# Nanobody side chains against an Escherichia coli FxLYD domain-containing protein

A site made of exposed β-strands and a neighbouring loop poses a mixed chemical problem: a binder has to cover aromatic and aliphatic side chains without stranding the polar groups between them. Here the site belonged to an FxLYD domain-containing protein from Escherichia coli, and the binder was a 117-residue nanobody. Structures and binding changes alike came from computational prediction, and none was measured experimentally.

Target (possibly one domain of the protein): ALAVGNSQIALSNLHVENTPSGTKAIVGYTENKSNSVVKNAYVKFNLLKDGVVIGQTIDTASNLEPGQKWKIQAFINTFNGSPDSFCTRPP

Starting nanobody: QVQLVESGGGLVQAGGSLRLSCAASGIDSDILEMAWYRQDPGKQRALVARIWLYGMPQYDDSVKGRFTISRDNAKNTVHLQMNSLKPEDTAVYYCNALDSVTKKEYWGQGTQVTVSS

Modelled complex:
């Protein structure tokens, strides 16, 4: 399930990776499935530890053309604890 | 060349207020996240507050209700309004910015905040 600011955005291949800086990130792809430019595309995630939301993260892109893909990299940086899972947030 | 310049730090009595400002220049794309970190001697920098391009301020529990983060996207400037300051708020505060496109992080030089009892 996807928490995006535009329902014409599709997500795929969501997973967690280590980044070169050592910070973990949610990585995946989004695609503009519509026939028009999506001016502001974003995805929001809840970050969970043992089923409890401990933080949130987001990634955005501007001016996605129809059919254009955008690689998501939403950095995981919580105030307390390290999450063990994530889910998309409703808009 | 990217620069983040903090200002507004200083010495204040407990219960007082300070307003930190940070202006980012040289970043050609949108700044996805702007944040304030603090650093105590010998420790890693700790996230105090952050705000994303379209809002959603978030705070460490120790500062909720006392600190307010805000940003001016036209000027690429972030502010931290620090009210009801306590001696334990004493630290060097750093501005941080995350480029939306490149995902590079940039850091300011730090500004000292000292709260006397």
């Amino acid at each position: 399930a996807l928490a995006v600011g535009n329902s014409q955005i599709a997500l795929s291949n969501l997973h967690v990776e280590n980044t070169p800086s050592g910070t973990k990130a949610i990585v995946g792809y989004t695609e503009n499935k519509s026939n028009s430019v999506v001016k502001n595309a974003y995805v929001k995630f809840n970050l969970l530890k043992d089923g409890v939301v401990i933080g949130q993260t987001i990634d955005t892109a501007s001016n996605l053309e129809p059919g254009q893909k955008w690689k998501i990299q939403a950095f995981i940086n919580t105030f307390n604890g390290s999450p063990d899972s994530f889910c998309t947030r409703p808009p | 060349q990217v620069q983040l310049v903090e200002s507004g730090g200083g010495l204040v009595q407990a219960g007082g207020s300070l307003r930190l400002s940070c202006a980012a220049s040289g970043i050609d794309s949108d700044i996805l996240e702007m944040a304030w970190y603090r650093q105590d001697p010998g420790k890693q920098r700790a996230l105090v507050a952050r705000i994303w391009l379209y809002g959603m301020p978030q705070y460490d529990d120790s500062v909720k209700g006392r600190f307010t983060i805000s940003r001016d996207n036209a000027k690429n400037t972030v502010h931290l309004q620090m009210n009801s300051l306590k001696p334990e708020d004493t630290a060097v505060y750093y501005c941080n910015a995350l480029d939306s496109v490149t995902k590079k992080e940039y850091w300011g030089q730090g500004t000292q905040v000292t709260v006397s009892s």

Numbering ran sequentially along each chain, not by an antibody scheme. All replacements were in the nanobody, and each design was compared with the parent, the best design up to that point.

## Design 1

Leu32→Ile/Tyr54→Pro changed a CDR1 leucine resting on target Thr60 and a CDR2 tyrosine that packed on target Asn40 and Thr60 and hydrogen-bonded to Asn40. The predicted effect was strongly negative, and no reliable pose emerged. Proline may have distorted CDR2, or branching at 32 may have fitted poorly.

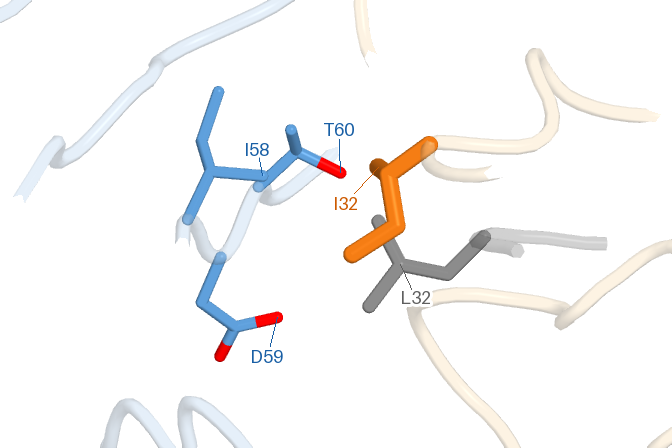
Leu32→Ile near target Ile58, Asp59 and Thr60, with the old side chain gray, the new one orange and the target's residues blue. Dashes in these pictures mark polar contacts in a single prediction; only those that persist from model to model count as bonds in the text.

## Design 2

Leu32→Asn/Tyr54→Asn put small amides at the same positions, both next to target Thr60. This was expected to hurt badly. The nanobody could not be placed with confidence, perhaps because polar groups had displaced useful nonpolar surface.

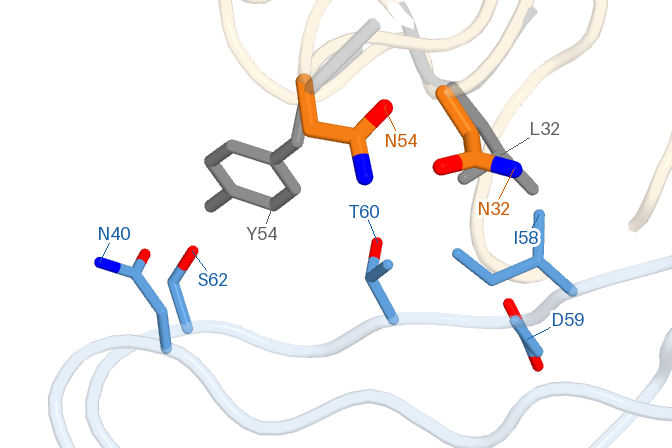
Leu32→Asn/Tyr54→Asn overlaid on the parent's pose, near target Asn40, Asp59 and Thr60.

## Design 3

Trp52→Ser/Gln58→Asn shortened two CDR2 residues. The tryptophan had lain across target Gln56, Thr57 and Ile58, while the glutamine hydrogen-bonded to target Gln56 and touched Phe79. Binding was predicted to be severely impaired. The pose became uncertain, plausibly because serine could not cover the strand as the indole had.

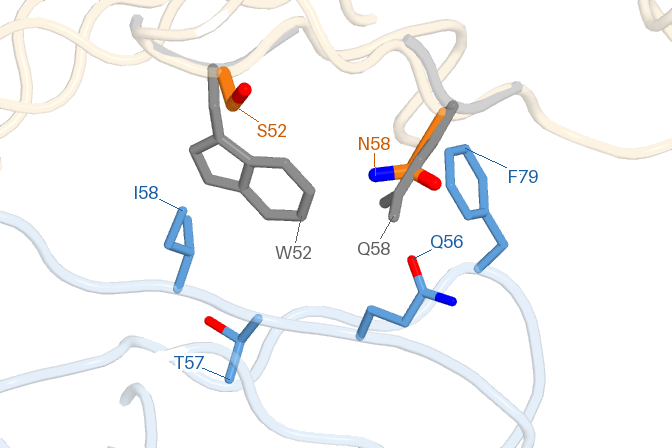
Trp52→Ser/Gln58→Asn overlaid on the parent's pose, near target Gln56, Thr57, Ile58 and Phe79.

## Design 4

Gln58→Asp/Ser100→Lys altered the glutamine beside target Gln56 and Phe79, and a CDR3 serine that grazed target Thr60. The predicted effect was roughly neutral, so the parent stayed. Asp58 still met target Phe79 but lacked the hydrogen bond, while Lys100 formed one with target Ser62. Nanobody Leu32 lost target Thr60, and Tyr37 lost its bond to target Asn77. Gains and losses may have cancelled.

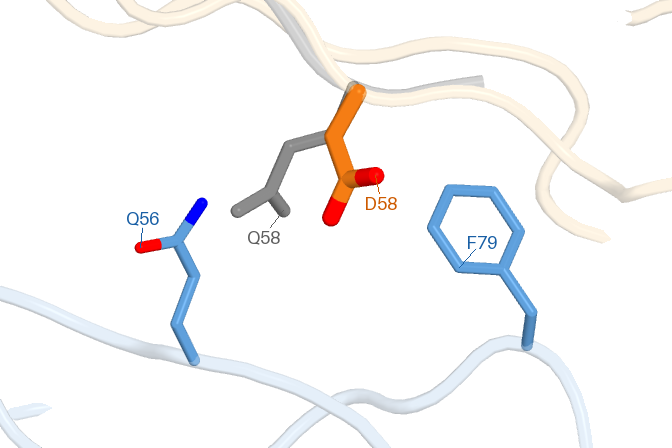
Gln58→Asp near target Gln56 and Phe79.

## Design 5

Tyr54→Ala/Gln58→Ile removed the groups that hydrogen-bonded to target Asn40 and Gln56. The pair was expected to hurt greatly. With no dependable pose, there were no contacts to explain why.

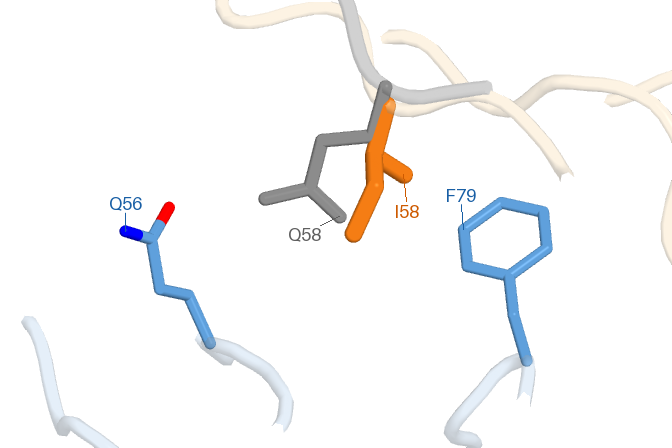
Gln58→Ile overlaid on the parent's pose, near target Gln56 and Phe79.

## Design 6

Tyr54→Val/Gln58→Asp again changed the partners of target Asn40 and Gln56. It was predicted to improve binding and became the parent. Val54 packed on target Tyr42, and Asp58 stayed against Phe79. Nanobody Met56 gained target Ile58, and Ser100 hydrogen-bonded to target Thr60. A compact hydrophobe may have seated CDR2 better, though valine was not tested alone.

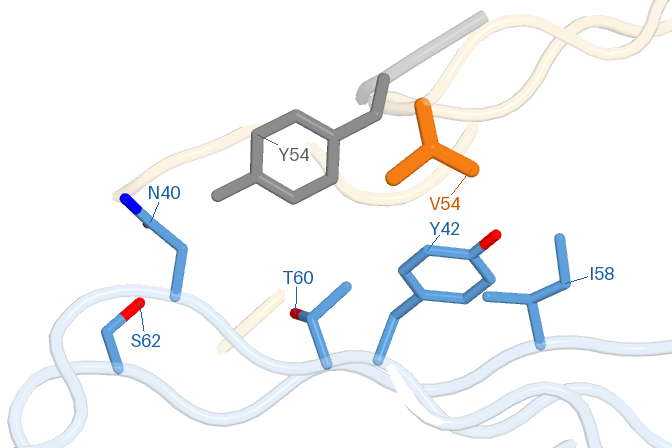
Tyr54→Val near target Asn40, Tyr42, Ile58 and Thr60.

## Design 7

Trp52→Phe/Leu98→Thr trimmed the ring on target Gln56, Thr57 and Ile58 and the CDR3 leucine on target Phe75. The predicted effect was negative. Phe52 no longer reached target Gln56, and Thr98 only brushed Phe75. Nanobody Leu32, Arg50 and Met56 picked up strand contacts, but the hydrogen bonds to target Asn77 and Thr60 disappeared. The smaller side chains probably let the nanobody shift.

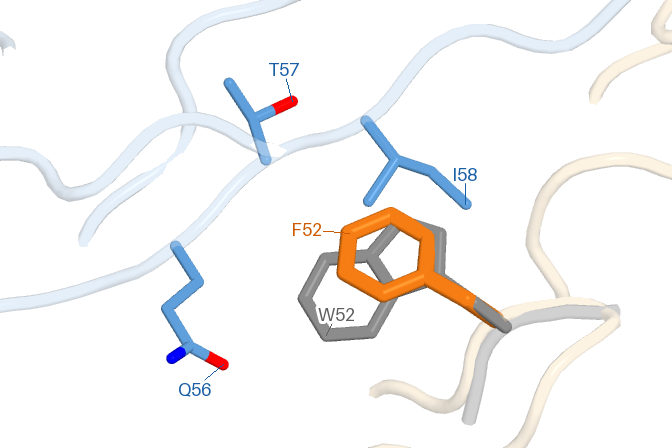
Trp52→Phe near target Gln56, Thr57 and Ile58.

## Design 8

Leu53→Gln/Lys103→His changed a CDR2 leucine that skimmed target Thr60 and a CDR3 lysine that formed a salt bridge with target Asp59 while lying on Gln73 and Phe75. A large impairment of binding was predicted, and the pose was unresolved. Histidine, shorter and mostly uncharged, probably could not sustain the salt bridge.

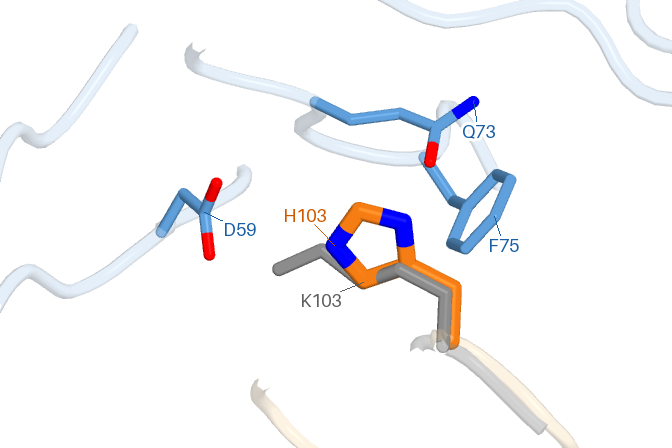
Lys103→His overlaid on the parent's pose, near target Asp59, Gln73 and Phe75.

## Design 9

Leu32→His/Arg50→His replaced the leucine, now against target Asp59, and a CDR2 arginine that hydrogen-bonded to the backbone of target Asn77. The predicted effect was sharply negative. No trustworthy pose remained, possibly because histidine lacked arginine's reach.

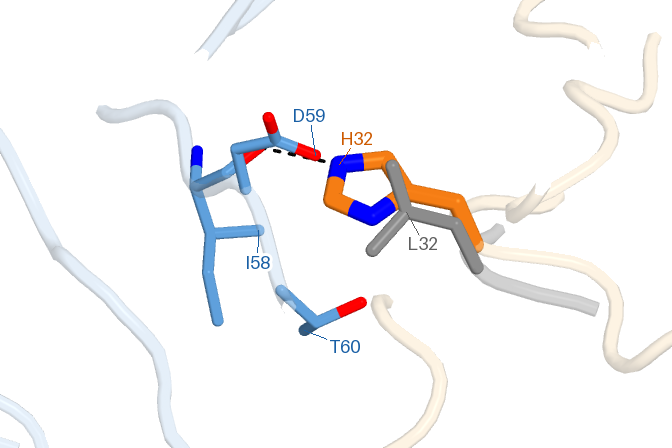
Leu32→His near target Ile58, Asp59 and Thr60.

## Design 10

Asp58→Tyr/Leu98→Pro altered the residues lying on target Phe79 and Phe75, respectively. These were expected to hurt considerably, and no clear binding mode emerged. Proline could have disrupted the base of CDR3, or tyrosine could have crowded the target's loop.

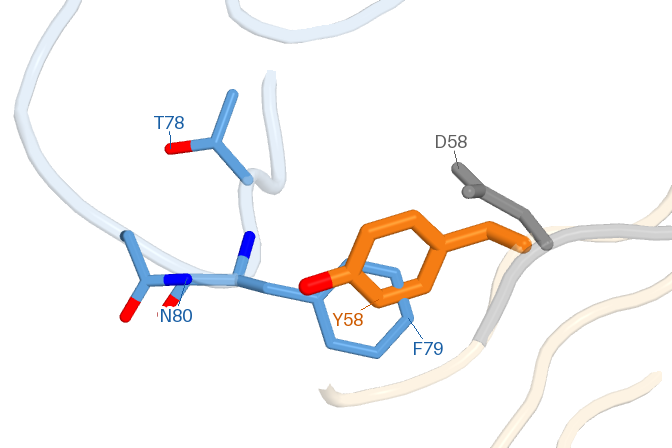
Asp58→Tyr overlaid on the parent's pose, near target Thr78, Phe79 and Asn80.

## Design 11

Arg50→Gly/Asp58→Gly removed the side chains meeting the target's Asn77 backbone and Phe79 ring. The pair was predicted to impair binding severely. The pose was indeterminate, as might follow from stripping away contacts and loosening the CDR2 backbone.

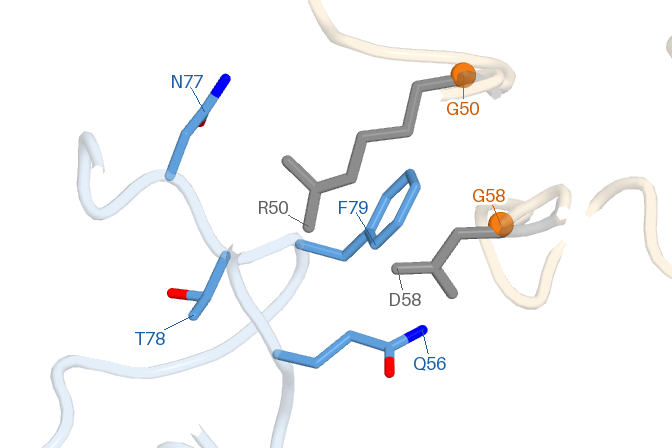
Arg50→Gly/Asp58→Gly overlaid on the parent's pose, near target Gln56, Asn77 and Phe79.

## Design 12

Asp30→Gln/Val54→Tyr changed a CDR1 residue at the fringe of target Ser62 and the valine on target Tyr42. The predicted effect was strongly negative. Gln30 remained marginal. Tyr54 regained its hydrogen bond to target Asn40 but gave up Tyr42, and nanobody Ser100 lost its bond to target Thr60. Together with design 6, this suggested that packing on Tyr42 was worth more than bonding to Asn40.

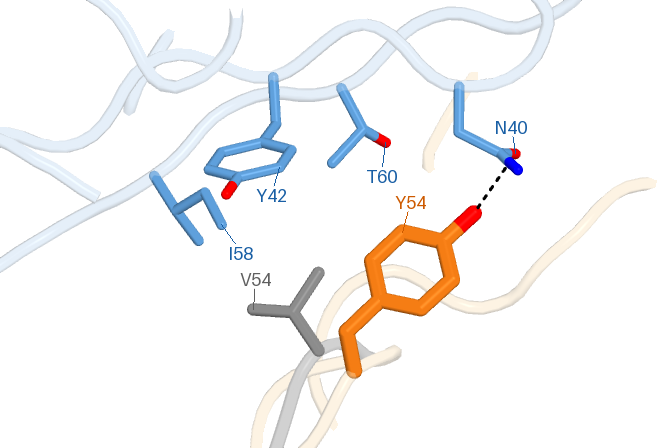
Val54→Tyr near target Asn40, Tyr42, Ile58 and Thr60.

## Design 13

Asp30→Pro/Tyr59→Phe involved residues that only grazed target Ser62 and Phe79, respectively. The pair was expected to help, and this design became the parent. Pro30 made no lasting contact, and Phe59 stayed peripheral. Nanobody Arg50 and Lys103 gained hydrogen bonds to the backbones of target Gln56 and Gln73, while Ser100 lost its bond to target Thr60. The benefit was presumably indirect, perhaps through loop shape.

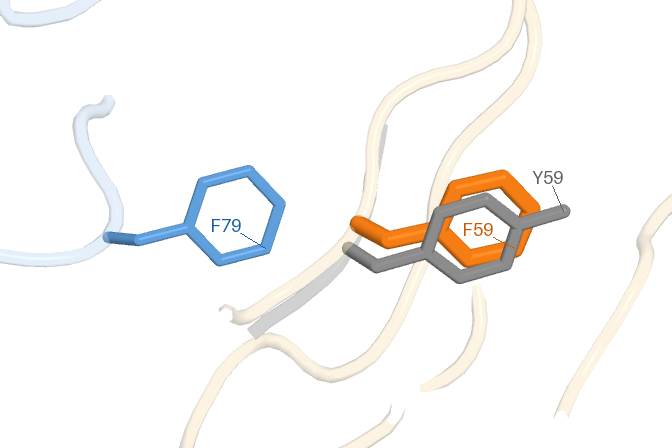
Tyr59→Phe near target Phe79.

## Design 14

Phe59→Tyr/Lys103→Arg restored a hydroxyl near target Phe79 and exchanged the lysine that engaged target Asp59, Gln73 and Phe75. This was predicted to impair binding. Tyr59 still made little contact. Arg103 kept the salt bridge and target Phe75 but lost both packing and hydrogen bonding with Gln73, suggesting that shape mattered alongside charge.

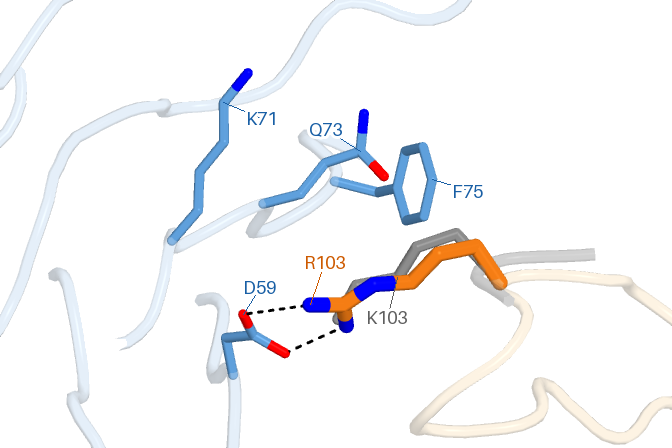
Lys103→Arg near target Asp59, Gln73 and Phe75.

## Design 15

Met56→Ile/Leu98→Ile changed a CDR2 methionine on target Lys44 and Ile58 and the leucine on target Phe75. The predicted effect was positive, and both replacements passed into a new parent. Ile56 kept target Ile58 and traded Lys44 for Tyr42, while Ile98 held Phe75. Stiffer, branched side chains may have fitted these nonpolar surfaces more snugly, although their contributions could not be separated.

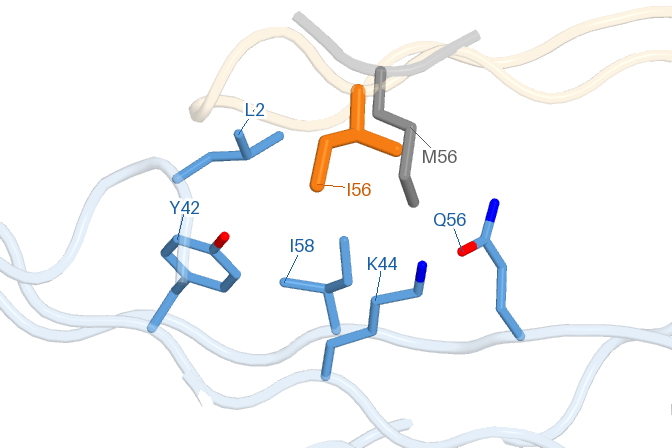
Met56→Ile near target Tyr42, Lys44 and Ile58.

## Design 16

Leu32→Phe/Leu53→Gln replaced the leucines covering target Thr60, the first of which also touched Asp59. The pair was expected to hurt substantially. Phe32 extended to target Ile58, but Gln53 only brushed Thr60 and Ser62, and nanobody Lys103 stopped packing on target Gln73. Extra bulk at 32 or added polarity at 53 may have unsettled the fit.

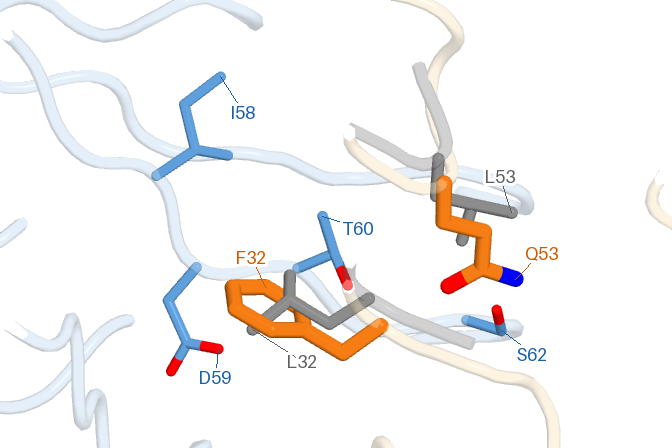
Leu32→Phe/Leu53→Gln near target Ile58, Asp59, Thr60 and Ser62.

## Design 17

Arg50→Leu/Asp58→Met changed the arginine bonded to the backbones of target Gln56 and Asn77 and the aspartate against target Gln56 and Phe79. Binding was predicted to be greatly impaired. Met58 packed on target Asn77 and Phe79, but Leu50 scarcely reached Asn77, and nanobody Tyr37 lost its bond to that residue. Nonpolar packing apparently could not replace the hydrogen bonds.

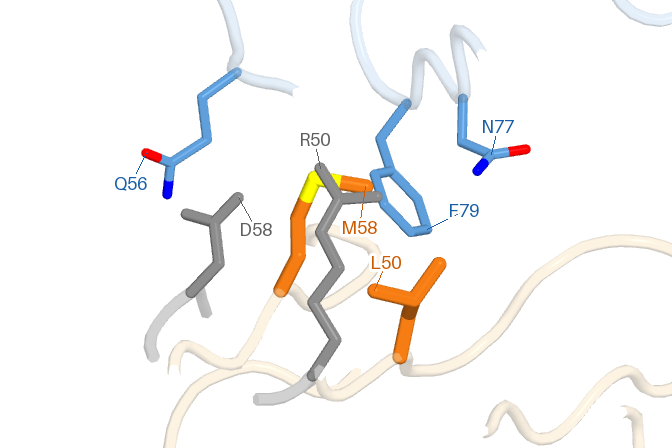
Arg50→Leu/Asp58→Met near target Gln56, Asn77 and Phe79.

## The resulting nanobody

Design 15 was the best overall, carrying Asp30→Pro/Tyr54→Val/Met56→Ile/Gln58→Asp/Tyr59→Phe/Leu98→Ile. Its modelled interface was confident, and it was predicted to bind far better than the starting nanobody.

Final sequence: QVQLVESGGGLVQAGGSLRLSCAASGIDSPILEMAWYRQDPGKQRALVARIWLVGIPDFDDSVKGRFTISRDNAKNTVHLQMNSLKPEDTAVYYCNAIDSVTKKEYWGQGTQVTVSS

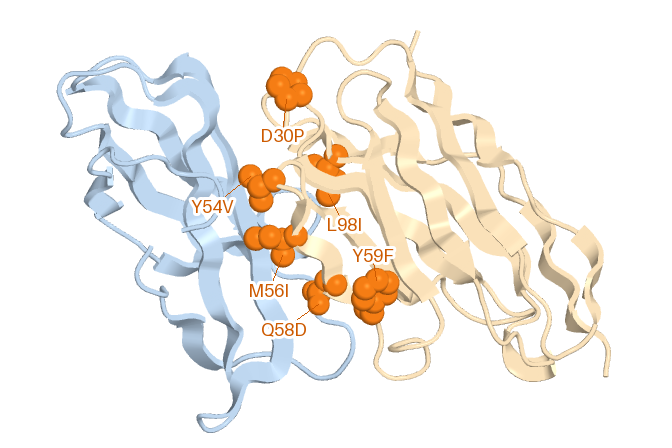
The final complex, with the target pale blue, the nanobody pale orange and side chains differing from the start as orange spheres.

## What this target wants

The predictions favored nonpolar cover on the strands: nanobody Trp52 across target Gln56 to Ile58, compact Val54 and Ile56 on target Tyr42, Leu32 and Leu53 over target Thr60, and Ile98 on target Phe75. Nanobody Asp58 lay against target Phe79, as did framework Leu47 and Asp60, which were never varied. Pro30 and Phe59 were favored as a pair despite making little contact.

The favored polar anchors were long or precisely placed. Nanobody Arg50 reached the backbones of target Gln56 and Asn77, framework Tyr37 bonded to target Asn77, and Lys103 paired with target Asp59 while lying along Gln73 and Phe75.

The predictions argued against shrinking nanobody Trp52, replacing Arg50, Lys103 or Leu32, putting polar residues at 53 or 98, and introducing proline at 54 or 98. Because replacements always came in pairs, each single-position preference remained an inference.